Substitutions in a minibinder against a NADAR domain protein

The target is a NADAR domain-containing protein from Actinomycetes: MTQHDSTPMFSGPLGFLSNFDETPFFVPQLGGEAASGEHAFNALKTLDPAEQRDVLAAPTPSLAKRQGRRVALRPGWDTGVRVWAMQRVLTAKYALPGLAQRLVDTGDLELVETNHWHDQFWGSCFCPRHEPVPGANMLGELTMAVRAHLSTVEGVSRD

The starting design is a 64-residue helical minibinder: MRELKRELSKAKTSDEIVKIHFKFRDHHLLQLLVVQHAARLGFTDEEIQEVFAQAGEEPKFAAQ

Structure prediction before any mutation:
Amino acid sequence: MTQHDSTPMFSGPLGFLSNFDETPFFVPQLGGEAASGEHAFNALKTLDPAEQRDVLAAPTPSLAKRQGRRVALRPGWDTGVRVWAMQRVLTAKYALPGLAQRLVDTGDLELVETNHWHDQFWGSCFCPRHEPVPGANMLGELTMAVRAHLSTVEGVSRD
Amino acid sequence: MRELKRELSKAKTSDEIVKIHFKFRDHHLLQLLVVQHAARLGFTDEEIQEVFAQAGEEPKFAAQ
């Protein structure tokens, strides 16, 4: 939620990598447009179409996240559906040609969602306690996987 | 990691994948690797979600 209040890696020139980036994109699994990755991810937490619409209608990514705390979670959310959901979100986001090109342009840069608020699953916290123990960086790992796919297709397509 | 990837590569059915998920549940990349493997096997979104729903249930061999 407040990742933009610190100086995380996904800010400034790399801010488009943040789930809070407000570039709208269509999400096939939701049958509709999401205003941000945060909207899309939080809407995918639930199977209930009414709850999905409420999340997608939120005016900001922060409010979408807040609304997402109120939905009935899909079975298996904590054991892995959350990773499936994020993968679907990122696949849809980087289907936008402009964002796809920006992602490819990061080359081989290691993408880490750095933070101070102890999130060791989606990112990697660099507070003194967590600095020697890297987080799972699941958002970064999934994003780099999308980049790798795009780089292979883009290279073949642009010969 | 090598052991997880090796055993996961042999799993072809949802039941086999659920067993791998449970065995390696503390591995920080498990959920990612399961999603990628199930997709490579051609699992639908619904089948992938069912794998994780089953993995969230109390394991059968914990009762043994």

The site is largely helical. Binder His21, Gln31 and Phe52 gather around target Thr79, while binder Val35, Asp45, Ile48 and Gln49 surround target Trp84. On another target helix, Met138 and Leu142 offer a nonpolar surface to binder Leu32.

All structures and binding effects described here are computed, and none has been measured. Each mutant is made from the incumbent, the best design so far, and compared with it.

The first mutant, D45G, removes a helix 4 side chain that lies against target Trp84 and hydrogen bonds to it. The substitution is predicted to be tolerated, and the starting design remains the incumbent. Glycine hardly reaches the indole ring, which suggests that the aspartate's contact contributes little in this setting.

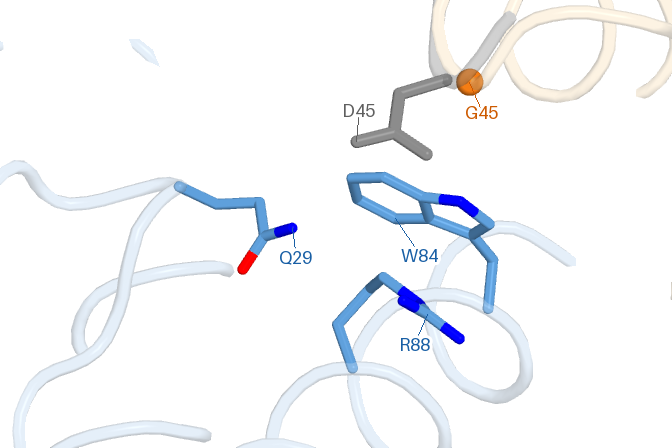
D45G beside target Gln29, Trp84 and Arg88, with the old side chain in gray, the new residue in orange and target residues in blue. Dashes in these pictures mark polar contacts in a single prediction; the discussion ignores those that don't recur across predictions.

In I20V+A53R, binder Ile20 of helix 2 has no stable target contact, while Ala53 of helix 4 rests on target Pro75. The pair is predicted to boost binding and becomes the incumbent. Val20 likewise stays clear of the target, and Arg53 keeps the proline contact. Its longer side chain may cover the ring better, but the contacts do not explain the gain, and neither substitution can be credited alone.

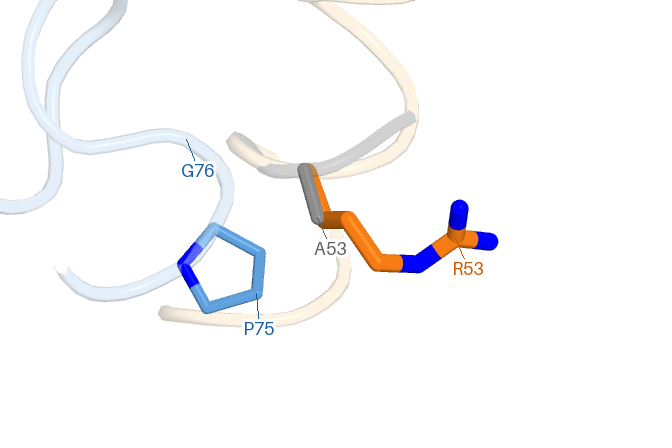
A53R near target Pro75 and Gly76.

A39D places a carboxylate on binder helix 3, where alanine makes no lasting contact with the target. This mutant ranks higher and is carried forward. Asp39 forms a salt bridge with target Arg88, and binder Val35 now meets target Gln87, although binder Gln31 loses its hydrogen bond to target Arg82. The likely benefit is that a previously unused position now complements a positive charge on the target.

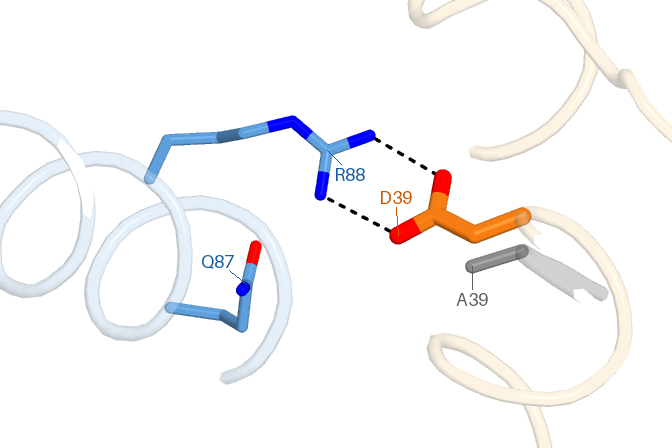
A39D with target Gln87 and Arg88.

H21F+F52G alters two binder residues around target Thr79. His21 touches it and hydrogen bonds to its backbone, while Phe52 spreads across target Thr79, Gly80 and Val81. The combination is expected to reduce affinity. Phe21 still touches the threonine but cannot supply the hydrogen bond, and Gly52 keeps its backbone hydrogen bond while losing the ring's packing. Binder Gln31 also shifts a hydrogen bond from target Thr79 to Gly80. Either substitution could be responsible, since each removes an interaction.

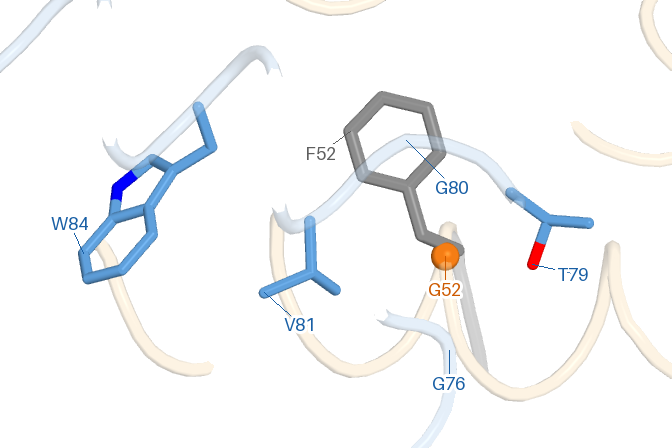
F52G among target Gly76, Thr79, Gly80, Val81 and Trp84.

D45Q exchanges an acid for a longer, neutral amide. In the present incumbent, binder Asp45 lies against target Trp84, hydrogen bonds to it and to target Gln29, and forms a salt bridge with target Arg88. The substitution is predicted to be damaging. Gln45 retains only the tryptophan packing, and binder Asp39 loses its own bridge to Arg88. With Asp39 present, an acid at position 45 may help hold the arginine between the two carboxylates, which could explain why glycine was tolerated before that arrangement existed.

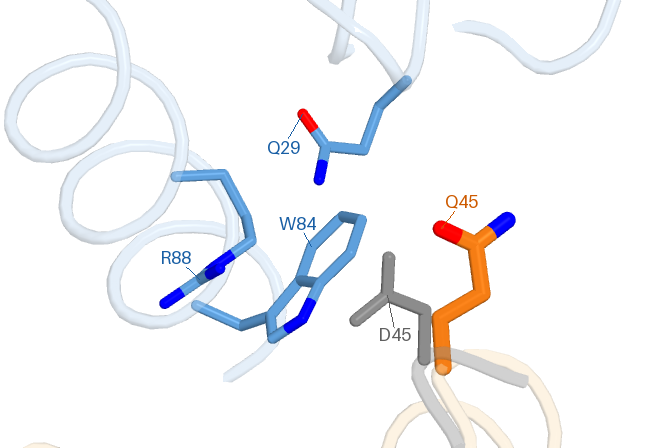
D45Q alongside target Gln29, Trp84 and Arg88.

D45E lengthens by one methylene the same aspartate, the partner of target Gln29, Trp84 and Arg88. The mutant ranks about level, so the incumbent stays. Glu45 remains against the tryptophan but pairs with target Arg74, while binder Asp39 keeps its bridge to target Arg88. With an arginine available in either direction, this position seems able to accommodate either acid.

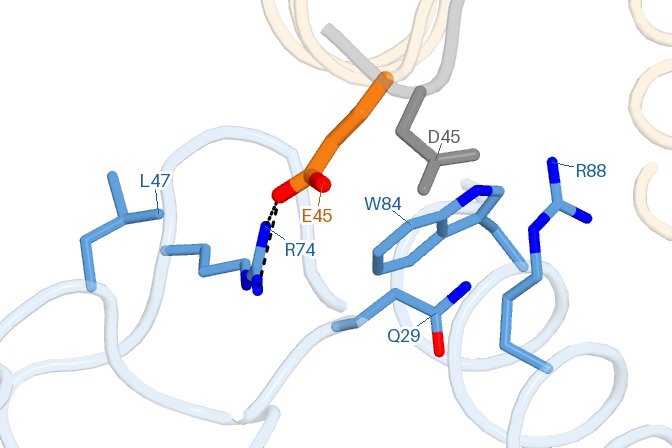
D45E among target Gln29, Leu47, Arg74, Trp84 and Arg88.

D39W puts an indole in place of the binder carboxylate that pairs with target Arg88. It is predicted to diminish binding greatly. The salt bridge disappears, and Trp39 only grazes target Gln87 and Arg88. A large aromatic group apparently finds too little packing on this polar patch to repay the lost charge pair.

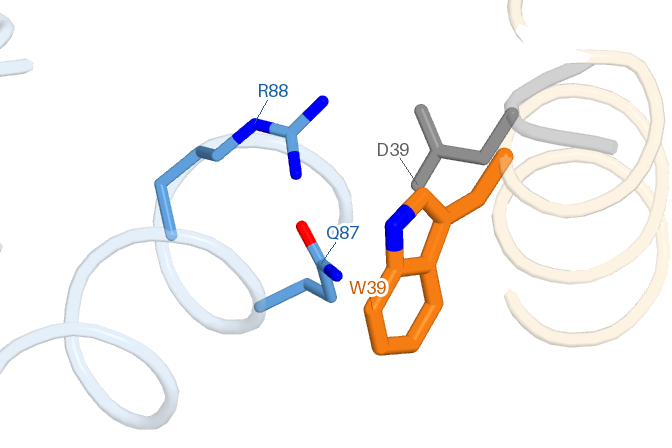
D39W next to target Gln87 and Arg88.

L32F+D45S changes both sides of the interface. Binder Leu32 sits against target Met138, Glu141 and Leu142, and binder Asp45 engages target Gln29, Trp84 and Arg88. The mutant ranks far lower. Phe32 touches the same residues as leucine, and Ser45 keeps the packing and hydrogen bond with the tryptophan, but neither position 39 nor 45 now bridges to the arginine. That loss resembles the effect of D45Q and probably contributes. The phenyl ring may also fit poorly, though its effect is not isolated.

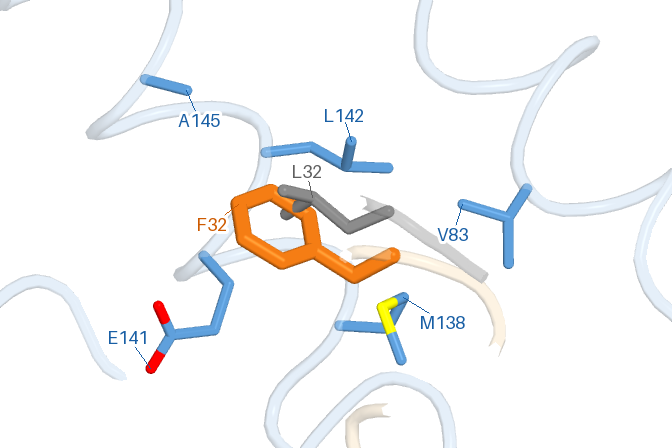
L32F with target Val83, Met138, Glu141, Leu142 and Ala145.

F61R replaces a phenylalanine near the end of binder helix 4 that has no persistent contact with the target. The substitution is predicted to be advantageous and joins I20V, A53R and A39D in the incumbent. Arg61 makes no persistent contact either, although binder Gln31 regains its hydrogen bond to target Arg82. An indirect effect on the binder's conformation or charge is possible, but the contacts leave the cause unclear.

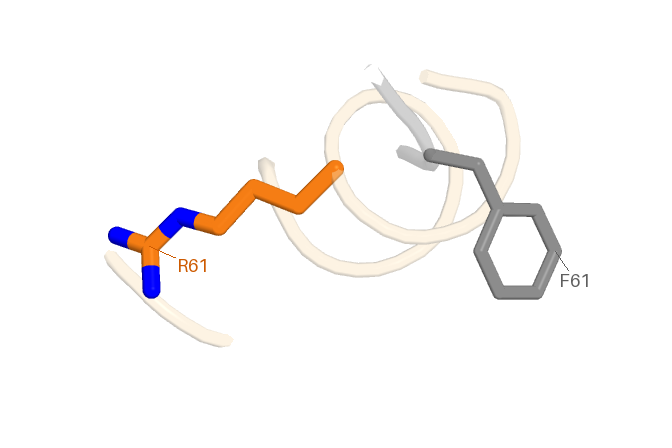
F61R, with the old binder laid onto the new pose and no target residue near enough to draw.

D39K reverses the charge of the binder residue that forms a salt bridge with target Arg88. Affinity is expected to fall sharply. The mutant cannot be placed reliably on the target, so its contacts cannot be interpreted. Repulsion between lysine and arginine is a reasonable inference, consistent with aspartate outranking both alanine and tryptophan here.

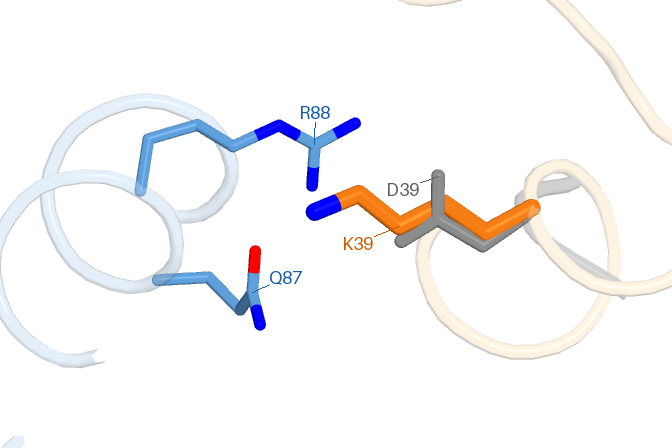
D39K laid onto the earlier design's pose, beside target Gln87 and Arg88.

I48Y+Q49K changes neighbors on binder helix 4 that both lean on target Trp84. Gln49 also touches target Val81 and hydrogen bonds to target Arg74. Together they are predicted to be severely damaging. Both new residues still meet the tryptophan, but Lys49 brings a positive charge close to Arg74. Binder Asp39 loses its salt bridge, and binder Arg53 leaves target Pro75. Charge repulsion, the bulk of tyrosine, or both may be unsettling the interface.

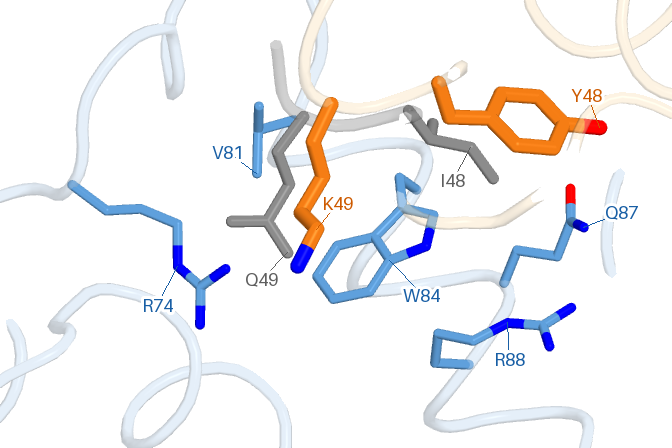
I48Y+Q49K among target Arg74, Val81, Trp84, Gln87 and Arg88.

In D39L+F52N, leucine replaces the acid paired with target Arg88, and asparagine replaces the ring covering target Thr79, Gly80 and Val81. This mutant ranks lower than the incumbent. Leu39 rests against target Gln87 without a salt bridge, while Asn52 keeps the backbone hydrogen bond to Thr79 but no longer reaches Val81. Both losses echo earlier mutants at these positions, although their shares cannot be separated.

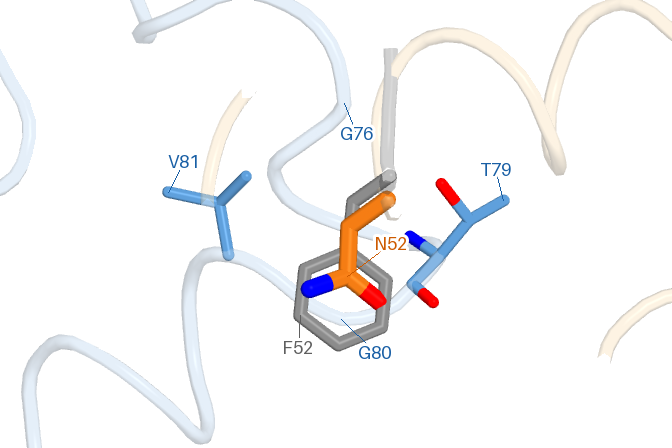
F52N near target Gly76, Thr79, Gly80 and Val81.

D45E+Q49V extends the binder acid that contacts target Trp84 and Arg88, and replaces the glutamine that contacts target Arg74, Val81 and Trp84. Predicted binding is about unchanged, and the incumbent is retained. Glu45 preserves the aspartate's interactions and adds a hydrogen bond to target Gln29. Val49 gives up the hydrogen bond to Arg74 but still fits against Val81 and Trp84. That bond may be dispensable when the packing survives, unless the glutamate is compensating for it.

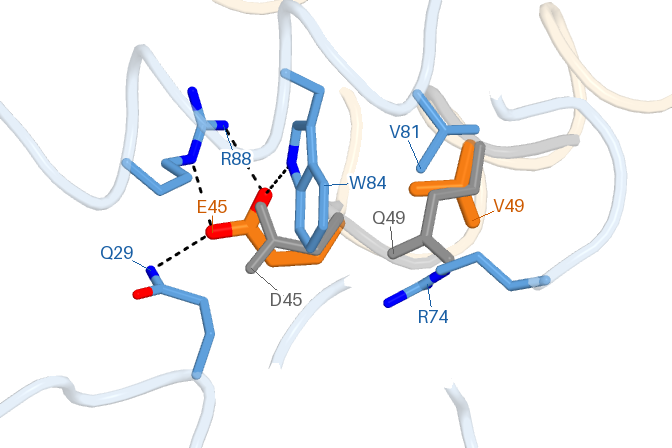
D45E+Q49V with target Gln29, Arg74, Val81, Trp84 and Arg88.

H21Y+H28S replaces two binder histidines. His21 touches target Thr79 and hydrogen bonds to its backbone, and His28, in a loop, rests on target Ala136. The pair is predicted to be tolerated, without displacing the incumbent. Tyr21 reproduces the histidine's interactions, whereas Ser28 only brushes target Ala136 and Met138. An aromatic hydrogen bond donor seems sufficient at position 21, and the loop contact appears to matter little.

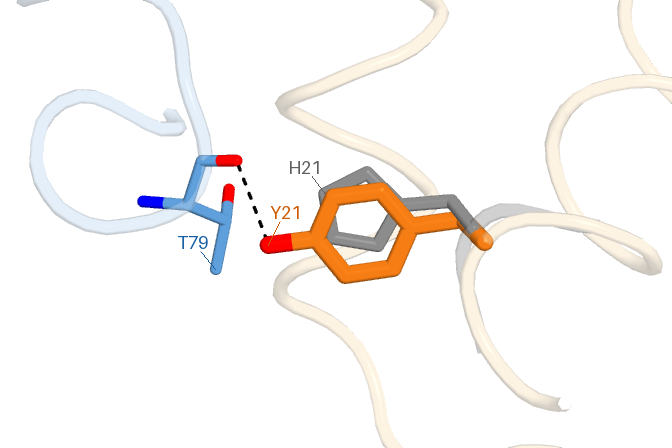
H21Y beside target Thr79.

Q49Y introduces a phenol ring where binder Gln49 hydrogen bonds to target Arg74 and lies against target Val81 and Trp84. The substitution is expected to reduce affinity. Despite its size, Tyr49 makes only glancing contact with Arg74 and Val81 and loses the tryptophan. Comparison with the valine mutant suggests that lost packing matters more here than the lost hydrogen bond.

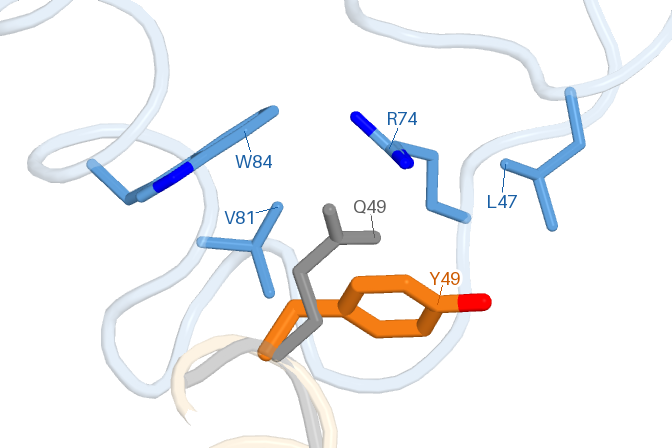
Q49Y among target Leu47, Arg74, Val81 and Trp84.

H28S+L29K changes the binder loop residue that touches target Ala136 and the adjacent helix 3 leucine, which touches target Glu141. The mutant ranks about the same as the incumbent and is not carried forward. Ser28 again makes scant contact, while Lys29 keeps the packing against Glu141 and adds a salt bridge to it. The charge pair may only just repay the cost of shedding water and ordering a flexible lysine.

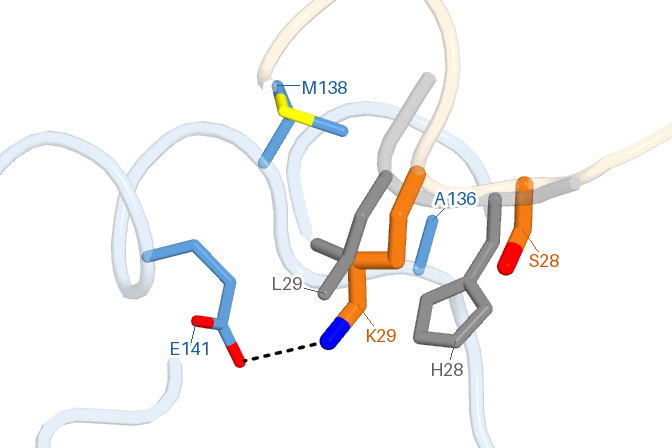
H28S+L29K near target Ala136, Met138 and Glu141.

The best design overall carries I20V+A39D+A53R+F61R. It ranks far higher than the starting design, and its interface is predicted with confidence.

Its sequence is: MRELKRELSKAKTSDEIVKVHFKFRDHHLLQLLVVQHADRLGFTDEEIQEVFRQAGEEPKRAAQ

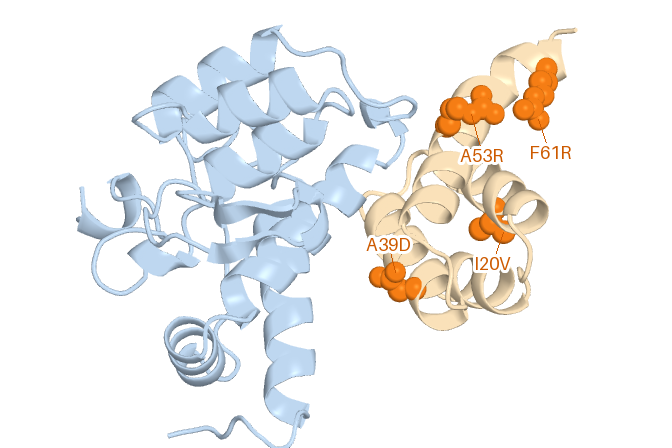
The final complex, with the target in pale blue, the binder in pale orange and the side chains changed by I20V+A39D+A53R+F61R as orange spheres.

The predictions favor a binder that covers the target from Thr79 to Trp84 and presents negative charge to target Arg88. Aspartate at binder position 39 is the clearest preference, supported by aspartate or glutamate at 45. Around target Trp84, the favored design uses Val35, Ile48 and glutamine at 49, where valine is also tolerated alongside Glu45. Around target Thr79, it uses the ring of Phe52, the amide of Gln31 and an aromatic hydrogen bond donor at 21. Binder Leu32 covers target Met138 and Leu142. The evidence for positions 21, 32, 48 and 52 comes from paired substitutions, and that for 31 and 35 from contacts alone.

The predictions also favor arginine at binder position 61, and Arg53 together with Val20, for reasons the contacts leave open, while positions 28 and 29 allow some variation. They disfavor a positive or bulky nonpolar residue at 39, a neutral residue at 45 once Asp39 is present, and tyrosine at 49. With less certainty, they argue against placing lysine beside target Arg74, enlarging binder residues 32 or 48, or removing the ring at 52.